Mutating a minibinder against a DUF3617 protein

The target was a DUF3617 domain-containing protein from Alphaproteobacteria.

Target sequence: MRPALPAILATVLSTTFPAFAASPEWMAEDCASAAQSFFQEFEARTEMKYEGQRTDGTHAMNGTIYLENSSSDIQCSYDSEGTTMVDFVADGESWPDFAKGGKSPYMD

The starting design was a 64-residue, three-helix minibinder: SLKEIARKLYWWLRRRGFEASEARELLREFKEEFEKAGLEEDEESAERFAERFVEEIEEMLESQ

Predicted starting complex, target first:
Amino acid sequence: MRPALPAILATVLSTTFPAFAASPEWMAEDCASAAQSFFQEFEARTEMKYEGQRTDGTHAMNGTIYLENSSSDIQCSYDSEGTTMVDFVADGESWPDFAKGGKSPYMD
Amino acid sequence: SLKEIARKLYWWLRRRGFEASEARELLREFKEEFEKAGLEEDEESAERFAERFVEEIEEMLESQ
């Protein structure tokens, strides 16, 4: 029996979204969703702050995710185009496999 | 662990072209369906479930 592609999935797939140029707002939403997915706290409140572009060209998006009894500091780094996450830091630990470029166990 | 598998699934979804909000909602669905199946949260069970979830998504994408 196929377990899981309910109407919610179909609704999500029916929205076509034009590609945006890089923006702090897009990166904030991207980083927030990544943090929520990383902790599997899909309703958690987040606060995100764009810190600007570093001298090496990467963009810094810092934030906090508020969990039930704690919070975690989040830092997302984006490539110079601002379209691809290149590092994800949670609880002071870098998780490059979570950022784009990591190896998926499902692509074999 | 289940969290590690879910984190890899998120990345796979993003690489398939899903936007962050779309990938987050799919991951929410994955967790809900995993819990409904009553499976243990060990890595083997989570990995097998994730593989089936990925296959369902790939079939849906190919049918478009």
């Amino acid at each position: 029996m196929r377990p899981a592609l309910p109407a919610i999935l179909a609704t999500v797939l029916s929205t076509t979204f034009p590609a945006f140029a890089a923006s702090p707002e897009w990166m904030a939403e991207d980083c927030a969703s990544a943090a929520q997915s990383f902790f599997q706290e899909f309703e958690a409140r987040t606060e995100m702050k764009y810190e600007g572009q570093r001298t090496d060209g990467t963009h810094a998006m810092n934030g906090t995710i508020y969990l039930e009894n704690s919070s975690s500091d989040i830092q997302c780094s984006y490539d110079s185009e601002g379209t691809t996450m290149v590092d994800f830091v949670a609880d002071g630990e870098s998780w490059p496999d979570f950022a784009k470029g990591g190896k998926s166990p499902y692509m074999d | 662990s289940l969290k590690e598998i879910a984190r890899k699934l998120y990345w796979w979804l993003r690489r398939r072209g899903f936007e962050a909000s779309e990938a987050r909602e799919l991951l929410r669905e994955f967790k809900e369906e995993f819990e409904k199946a009553g499976l243990e949260e060990d890595e083997e069970s989570a990995e097998r479930f994730a593989e089936r979830f990925v296959e369902e998504i790939e079939e849906m994408l190919e049918s478009q």

The site on the target comprised a helix running through Asp30 and Phe38, the following loop with Gln40, Phe42 and Glu43, and a helix-to-loop stretch from Phe98 to Met107. All structures and effects on binding described here were computed, and none was measured. Each round mutated the parent, meaning the best design so far. Mutations always refer to the binder.

1. Trp12Leu was expected to give a much weaker binder than the parent. In the first helix, the indole had rested against target Ser104 and Met107, whereas the variant could not be placed reliably. Leucine is hydrophobic too, so the broad surface of the ring was probably what mattered.

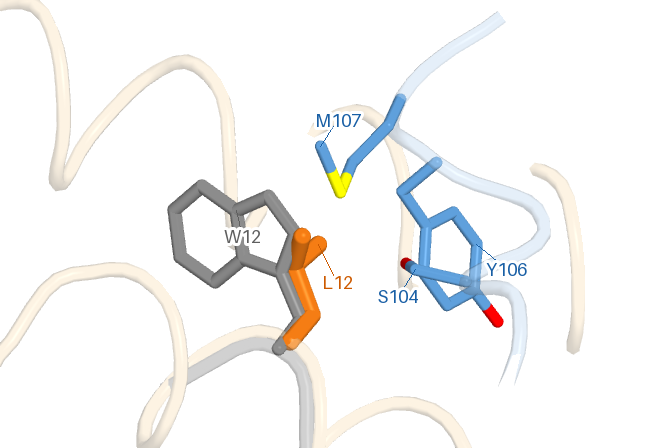
Trp12Leu laid onto the parent's pose near target Ser104, Tyr106 and Met107, with the old side chain gray, the new one orange and target residues blue. In every panel, a dashed line is a polar contact in that particular model; the description keeps to bonds found in a majority of the models.

2. Ala50Ile, in the third helix, left predicted binding about the same. The alanine had touched target Tyr106, but the bulkier isoleucine found no lasting partner. Binder Trp11 and Glu29 picked up target Ser104 and Ile8, respectively, while binder Arg28 lost its salt bridge to target Glu43. The parent was kept.

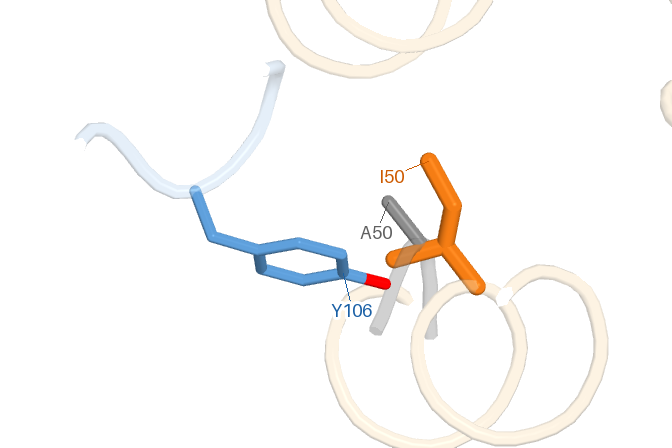
Ala50Ile beside target Tyr106.

3. Leu2His, Ala6Gln and Leu27Met together were expected to make a weaker binder. In the parent, Leu2 had grazed target Gln40, Ala6 had sat against it, and Leu27 in the second helix had lain across target Ser37 and Phe42. The variant had no dependable placement. Glutamine might have crowded a spot suited to a methyl group, but no single mutation could be blamed.

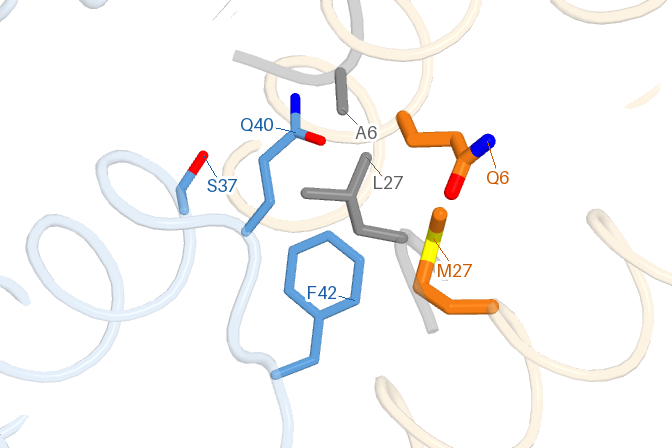
Leu27Met and Ala6Gln with target Ser37, Gln40 and Phe42.

4. With Trp11Gln, a far weaker binder was expected. This first-helix tryptophan had contacted target Phe98, Ala99, Lys100 and Gly102, and with glutamine the binding mode became uncertain. A flexible, polar amide was presumably a poor substitute for nonpolar contact with the phenylalanine and its neighbours.

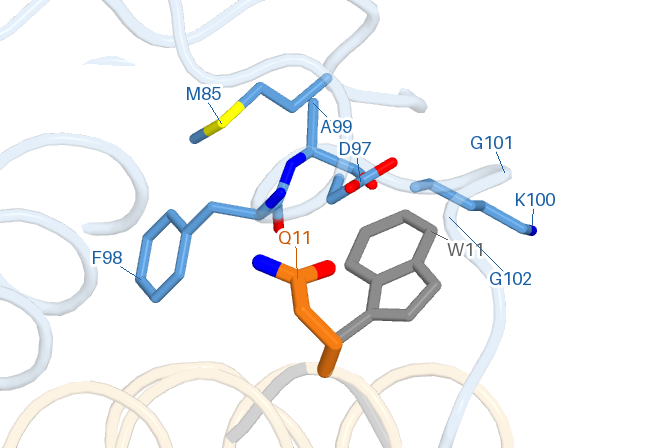
Trp11Gln laid onto the parent's pose, with target Met85 and the stretch from Asp97 to Gly102.

5. Ala6Glu was expected to be a weaker binder. The alanine's methyl group had nestled against target Gln40, and the glutamate variant yielded no trustworthy complex. Taken with the glutamine in round 3, this suggested that a long polar side chain fitted badly here.

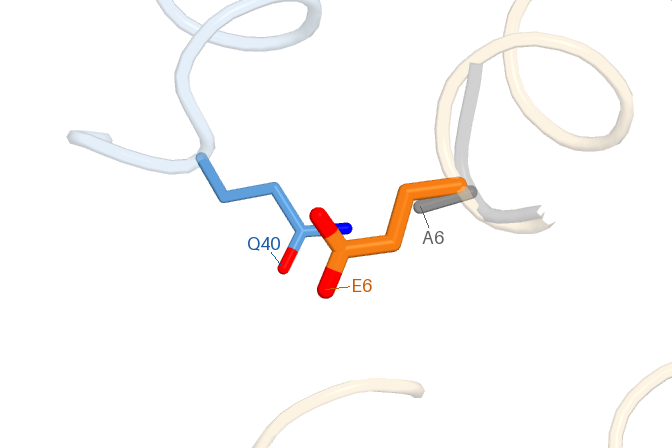
Ala6Glu laid onto the parent's pose beside target Gln40.

6. Combining Arg7Val, Glu29Tyr and Glu33Tyr also gave a weaker expected binder. Arg7, in the first helix, had hydrogen-bonded to the backbone of target Phe38 and leaned on both that residue and Phe98. Neither second-helix glutamate had had a steady partner, and the variant's position was unresolved. Valine lacks arginine's reach and hydrogen-bond donors, making it the likeliest cause, although the tyrosines could have contributed.

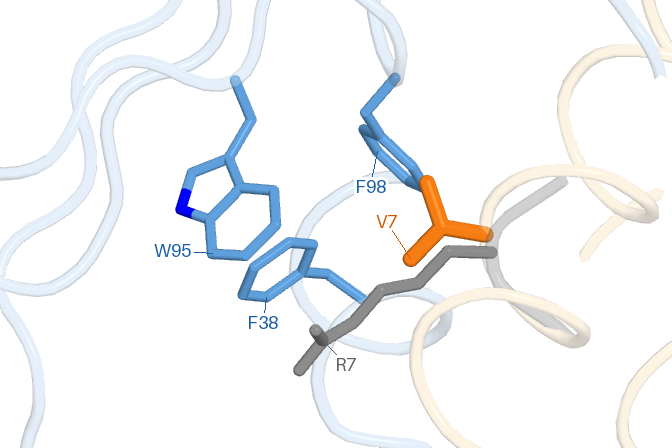
Arg7Val laid onto the parent's pose among target Phe38, Trp95 and Phe98.

7. Glu33Leu, Ala50Lys and Phe53Tyr produced a binder expected to be about as strong as the parent. Leu33 only brushed target Ala4, Lys50 gave up the alanine's contact with target Tyr106, and position 53 in the third helix stayed unengaged. The binder shifted, taking its Trp12 off target Met107 and its Glu51 and Val54 off Tyr106. The contacts did not explain why these losses were tolerated, and the mutations were dropped.

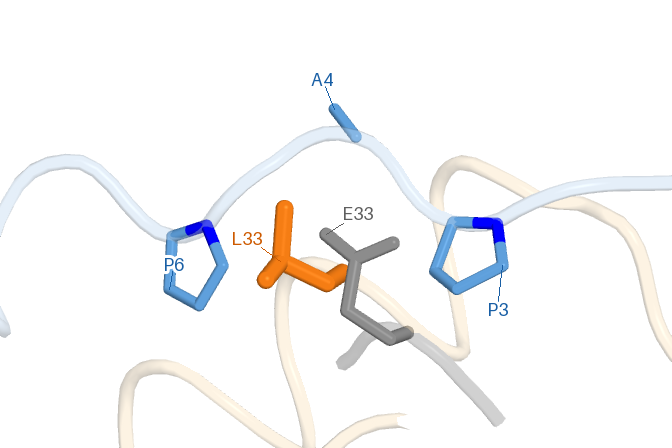
Glu33Leu near target Pro3, Ala4 and Pro6.

8. The charge reversals Lys3Glu, Glu19Lys and Lys31Glu were together expected to weaken binding. Lys3 and the loop residue Glu19 had only skimmed target Gln40 and Trp26, respectively. Lys31, in the second helix, had hydrogen-bonded to the backbone of Gln40 and rested on target Phe42. No convincing complex emerged for the variant. Glutamate cannot donate a hydrogen bond as lysine does, which might explain the result, but that mutation was not tested alone.

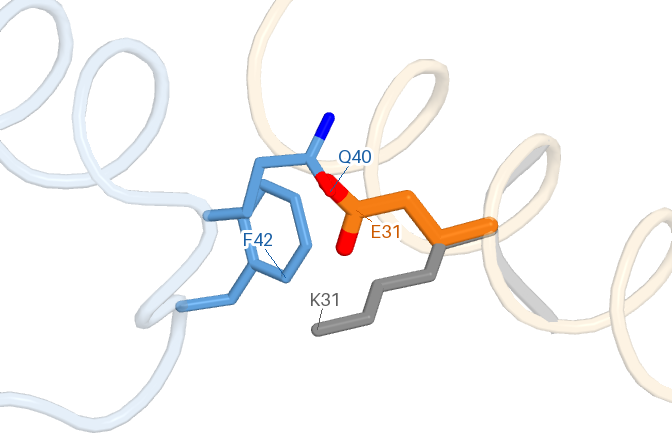
Lys31Glu laid onto the parent's pose beside target Gln40 and Phe42.

9. Lys31Arg was expected to be neither a stronger nor a weaker binder. Like lysine, arginine hydrogen-bonded to target Gln40 and lay against Phe42, so either long, basic side chain seemed to serve. Binder Glu29 and Phe53 gained target Ile8 and Leu5, while binder Arg7 and Trp12 lost target Phe98 and Met107. The lysine stayed.

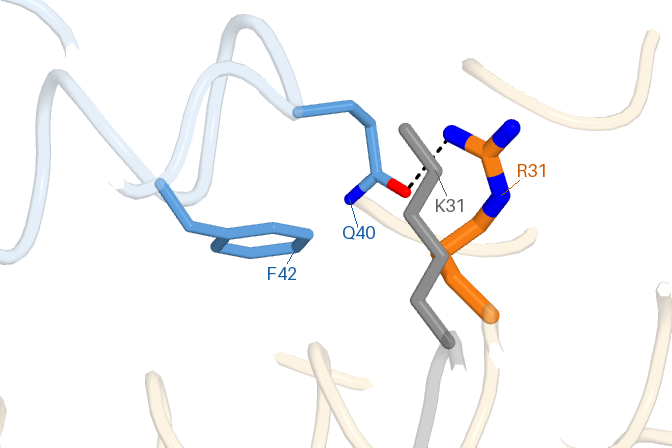
Lys31Arg with target Gln40 and Phe42.

10. Glu33Gln made no real difference to expected binding and was not kept. Neither side chain held on to the target, and binder Glu51 slipped off target Tyr106. Removing the negative charge here apparently achieved little by itself.

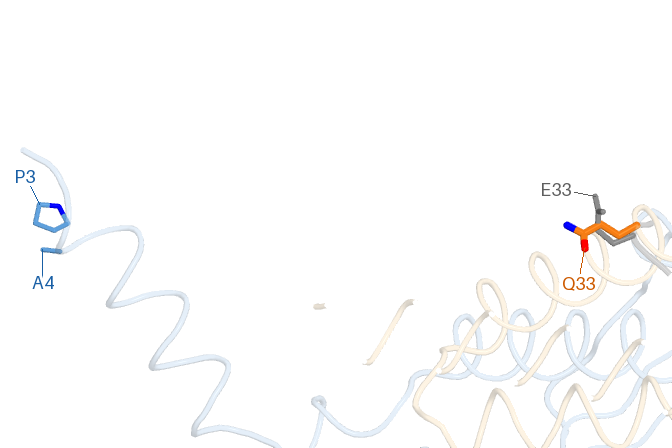
Glu33Gln near target Pro3 and Ala4.

11. For Tyr10Phe, predicted binding again matched the parent's. Both rings, projecting from the first helix, covered target Ala34, Ser37 and Phe98, which suggested that the hydroxyl was dispensable. Binder Arg15, Glu29 and Phe53 also reached target Gly101, Ile8 and Leu5, respectively, without net benefit, and tyrosine was retained.

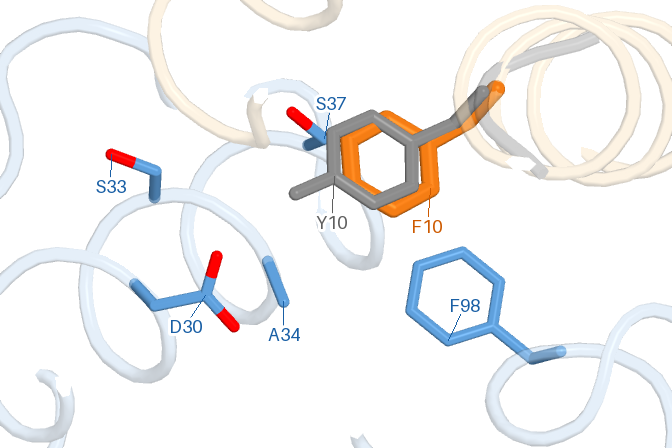
Tyr10Phe with target Asp30, Ser33, Ala34, Ser37 and Phe98.

12. Glu33Arg was expected to be a stronger binder and became the parent. Where glutamate had had no steady partner, arginine reached target Leu5, and binder Trp11 added a contact with target Ser104. No salt bridge appeared, so length may have counted for more than charge: the shorter glutamine and leucine had not reached Leu5.

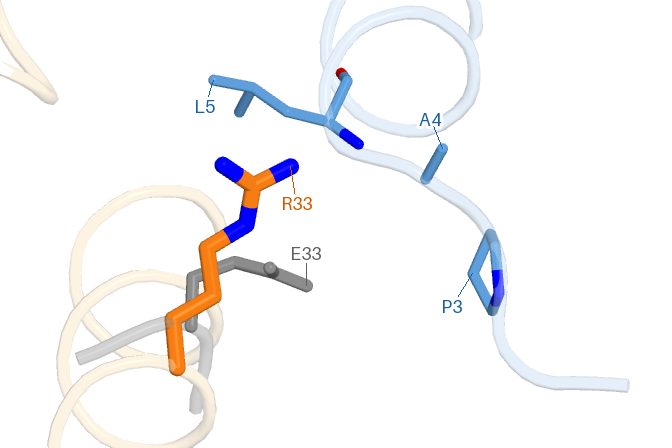
Glu33Arg with target Pro3, Ala4 and Leu5.

13. Arg24Ile was expected to make a much weaker binder than this new parent. From the second helix, the arginine had stretched along target Ser33, Gln36 and Phe42 and hydrogen-bonded to Gln36. The isoleucine variant could not be positioned with confidence. Being short, branched and nonpolar, isoleucine probably supplied neither the reach nor the polar tip that this surface favored.

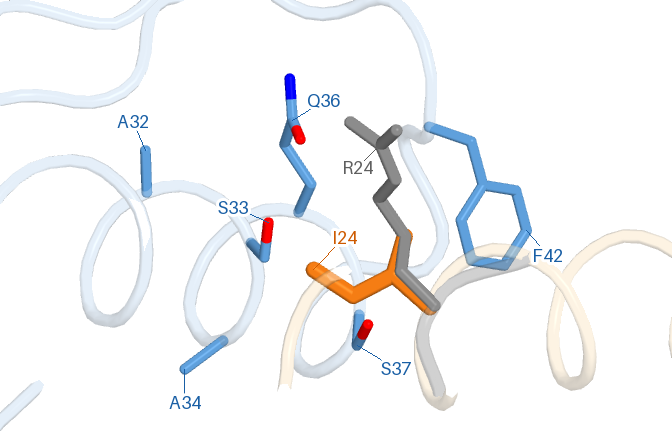
Arg24Ile laid onto the parent's pose, with target Ala32, Ser33, Ala34, Gln36, Ser37 and Phe42.

14. A far weaker binder was expected from Trp11Tyr. In the current parent, the tryptophan had hydrogen-bonded to the backbone of target Asp97 and contacted Asp97, Phe98, Gly102 and Ser104. Tyrosine left the binding mode in doubt. An aromatic ring was apparently not enough, and the hydroxyl may have sat as poorly as glutamine's amide.

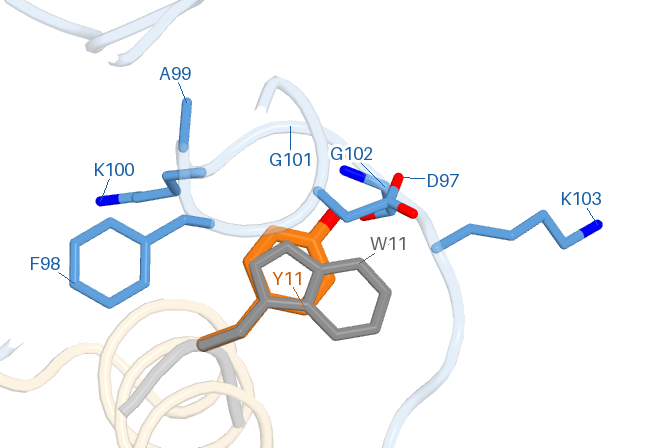
Trp11Tyr laid onto the parent's pose along target Asp97 to Lys103.

15. Trp11Ile was expected to be a much stronger binder and was carried forward. Isoleucine kept the contacts with target Asp97 and Phe98 and touched Pro105 instead of Gly102 and Ser104. It gave up the hydrogen bond to Asp97, and binder Lys31 lost its bond to the backbone of target Gln40. These changes alone did not explain so large a gain. A compact, wholly nonpolar side chain may simply have seated better than the indole, which would also fit the poor showing of glutamine and tyrosine.

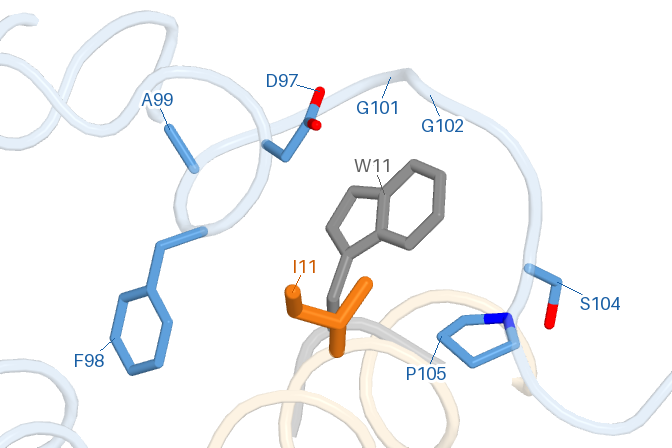
Trp11Ile with target Asp97, Phe98, Ala99, Gly101, Gly102, Ser104 and Pro105.

16. Lys8Leu, Arg24Lys and Glu51Arg together gave a stronger expected binder, and all were kept. In the first helix, Lys8 had touched target Pro105 and Tyr106, whereas Leu8 lay against Tyr106 and formed a backbone hydrogen bond with Ser104. Lys24 preserved the arginine's contacts with target Ser33, Gln36 and Phe42 and its hydrogen bond to Gln36, but not one to Ser33. Arg51 only grazed Tyr106, which the glutamate had contacted. Binder Ile5, Leu9 and Ile11 gained target Tyr106, Met107 and Gly101, respectively, while binder Tyr10, Ile11 and Trp12 lost target Ala34, Pro105 and Tyr106. Better nonpolar packing against this loop was a plausible explanation, but no mutation could be credited alone.

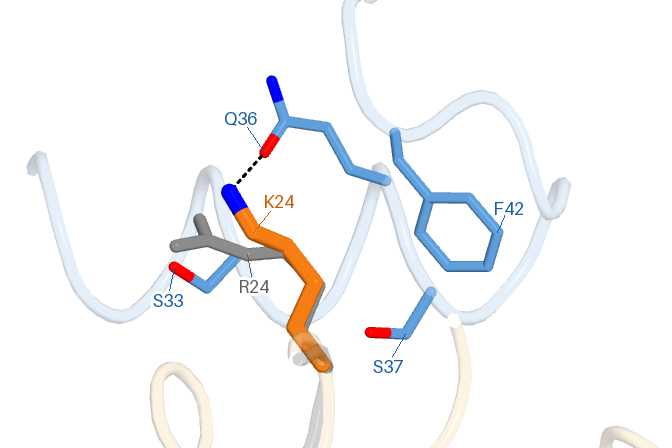
Arg24Lys, with the old binder laid onto the new pose, beside target Ser33, Gln36, Ser37 and Phe42.

The best design overall came from round 16 and carried Lys8Leu, Trp11Ile, Arg24Lys, Glu33Arg and Glu51Arg. It had a confidently modelled interface and was expected to be a far stronger binder than the starting design.

Final sequence: SLKEIARLLYIWLRRRGFEASEAKELLREFKERFEKAGLEEDEESAERFARRFVEEIEEMLESQ

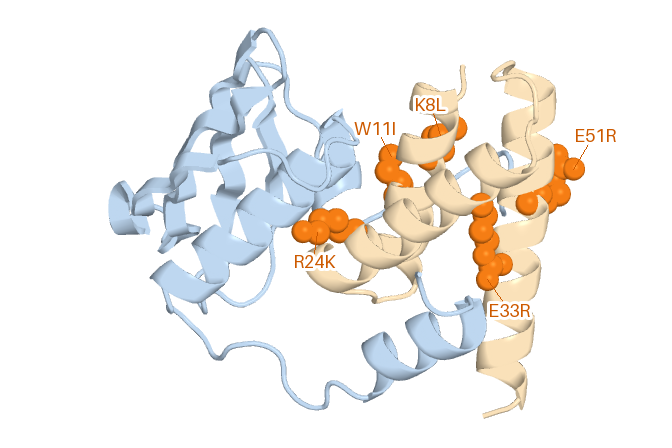
The whole final complex, with the target pale blue, the binder pale orange and side chains that differ from the start as orange spheres.

Against this target, the predictions favored a first helix with a small residue at position 6 beside target Gln40, an aromatic ring at 10 over Ser37 and Phe98, a compact hydrophobe at 11 against Asp97 and Phe98, and tryptophan at 12 against Ser104 and Met107. Arginine at 7 and leucine at 8 also engaged the target, although neither position was tested alone. On the second helix, they favored long, basic side chains at binder positions 24 and 31, able to hydrogen-bond to target Gln36 and Gln40 while lying against Phe42, and arginine at 33 reaching target Leu5. Binder position 50 tolerated change without gain. The predictions argued against long polar residues at 6, glutamine or tyrosine at 11, shrinking the tryptophan at 12 to leucine, and a short, branched hydrophobe at 24.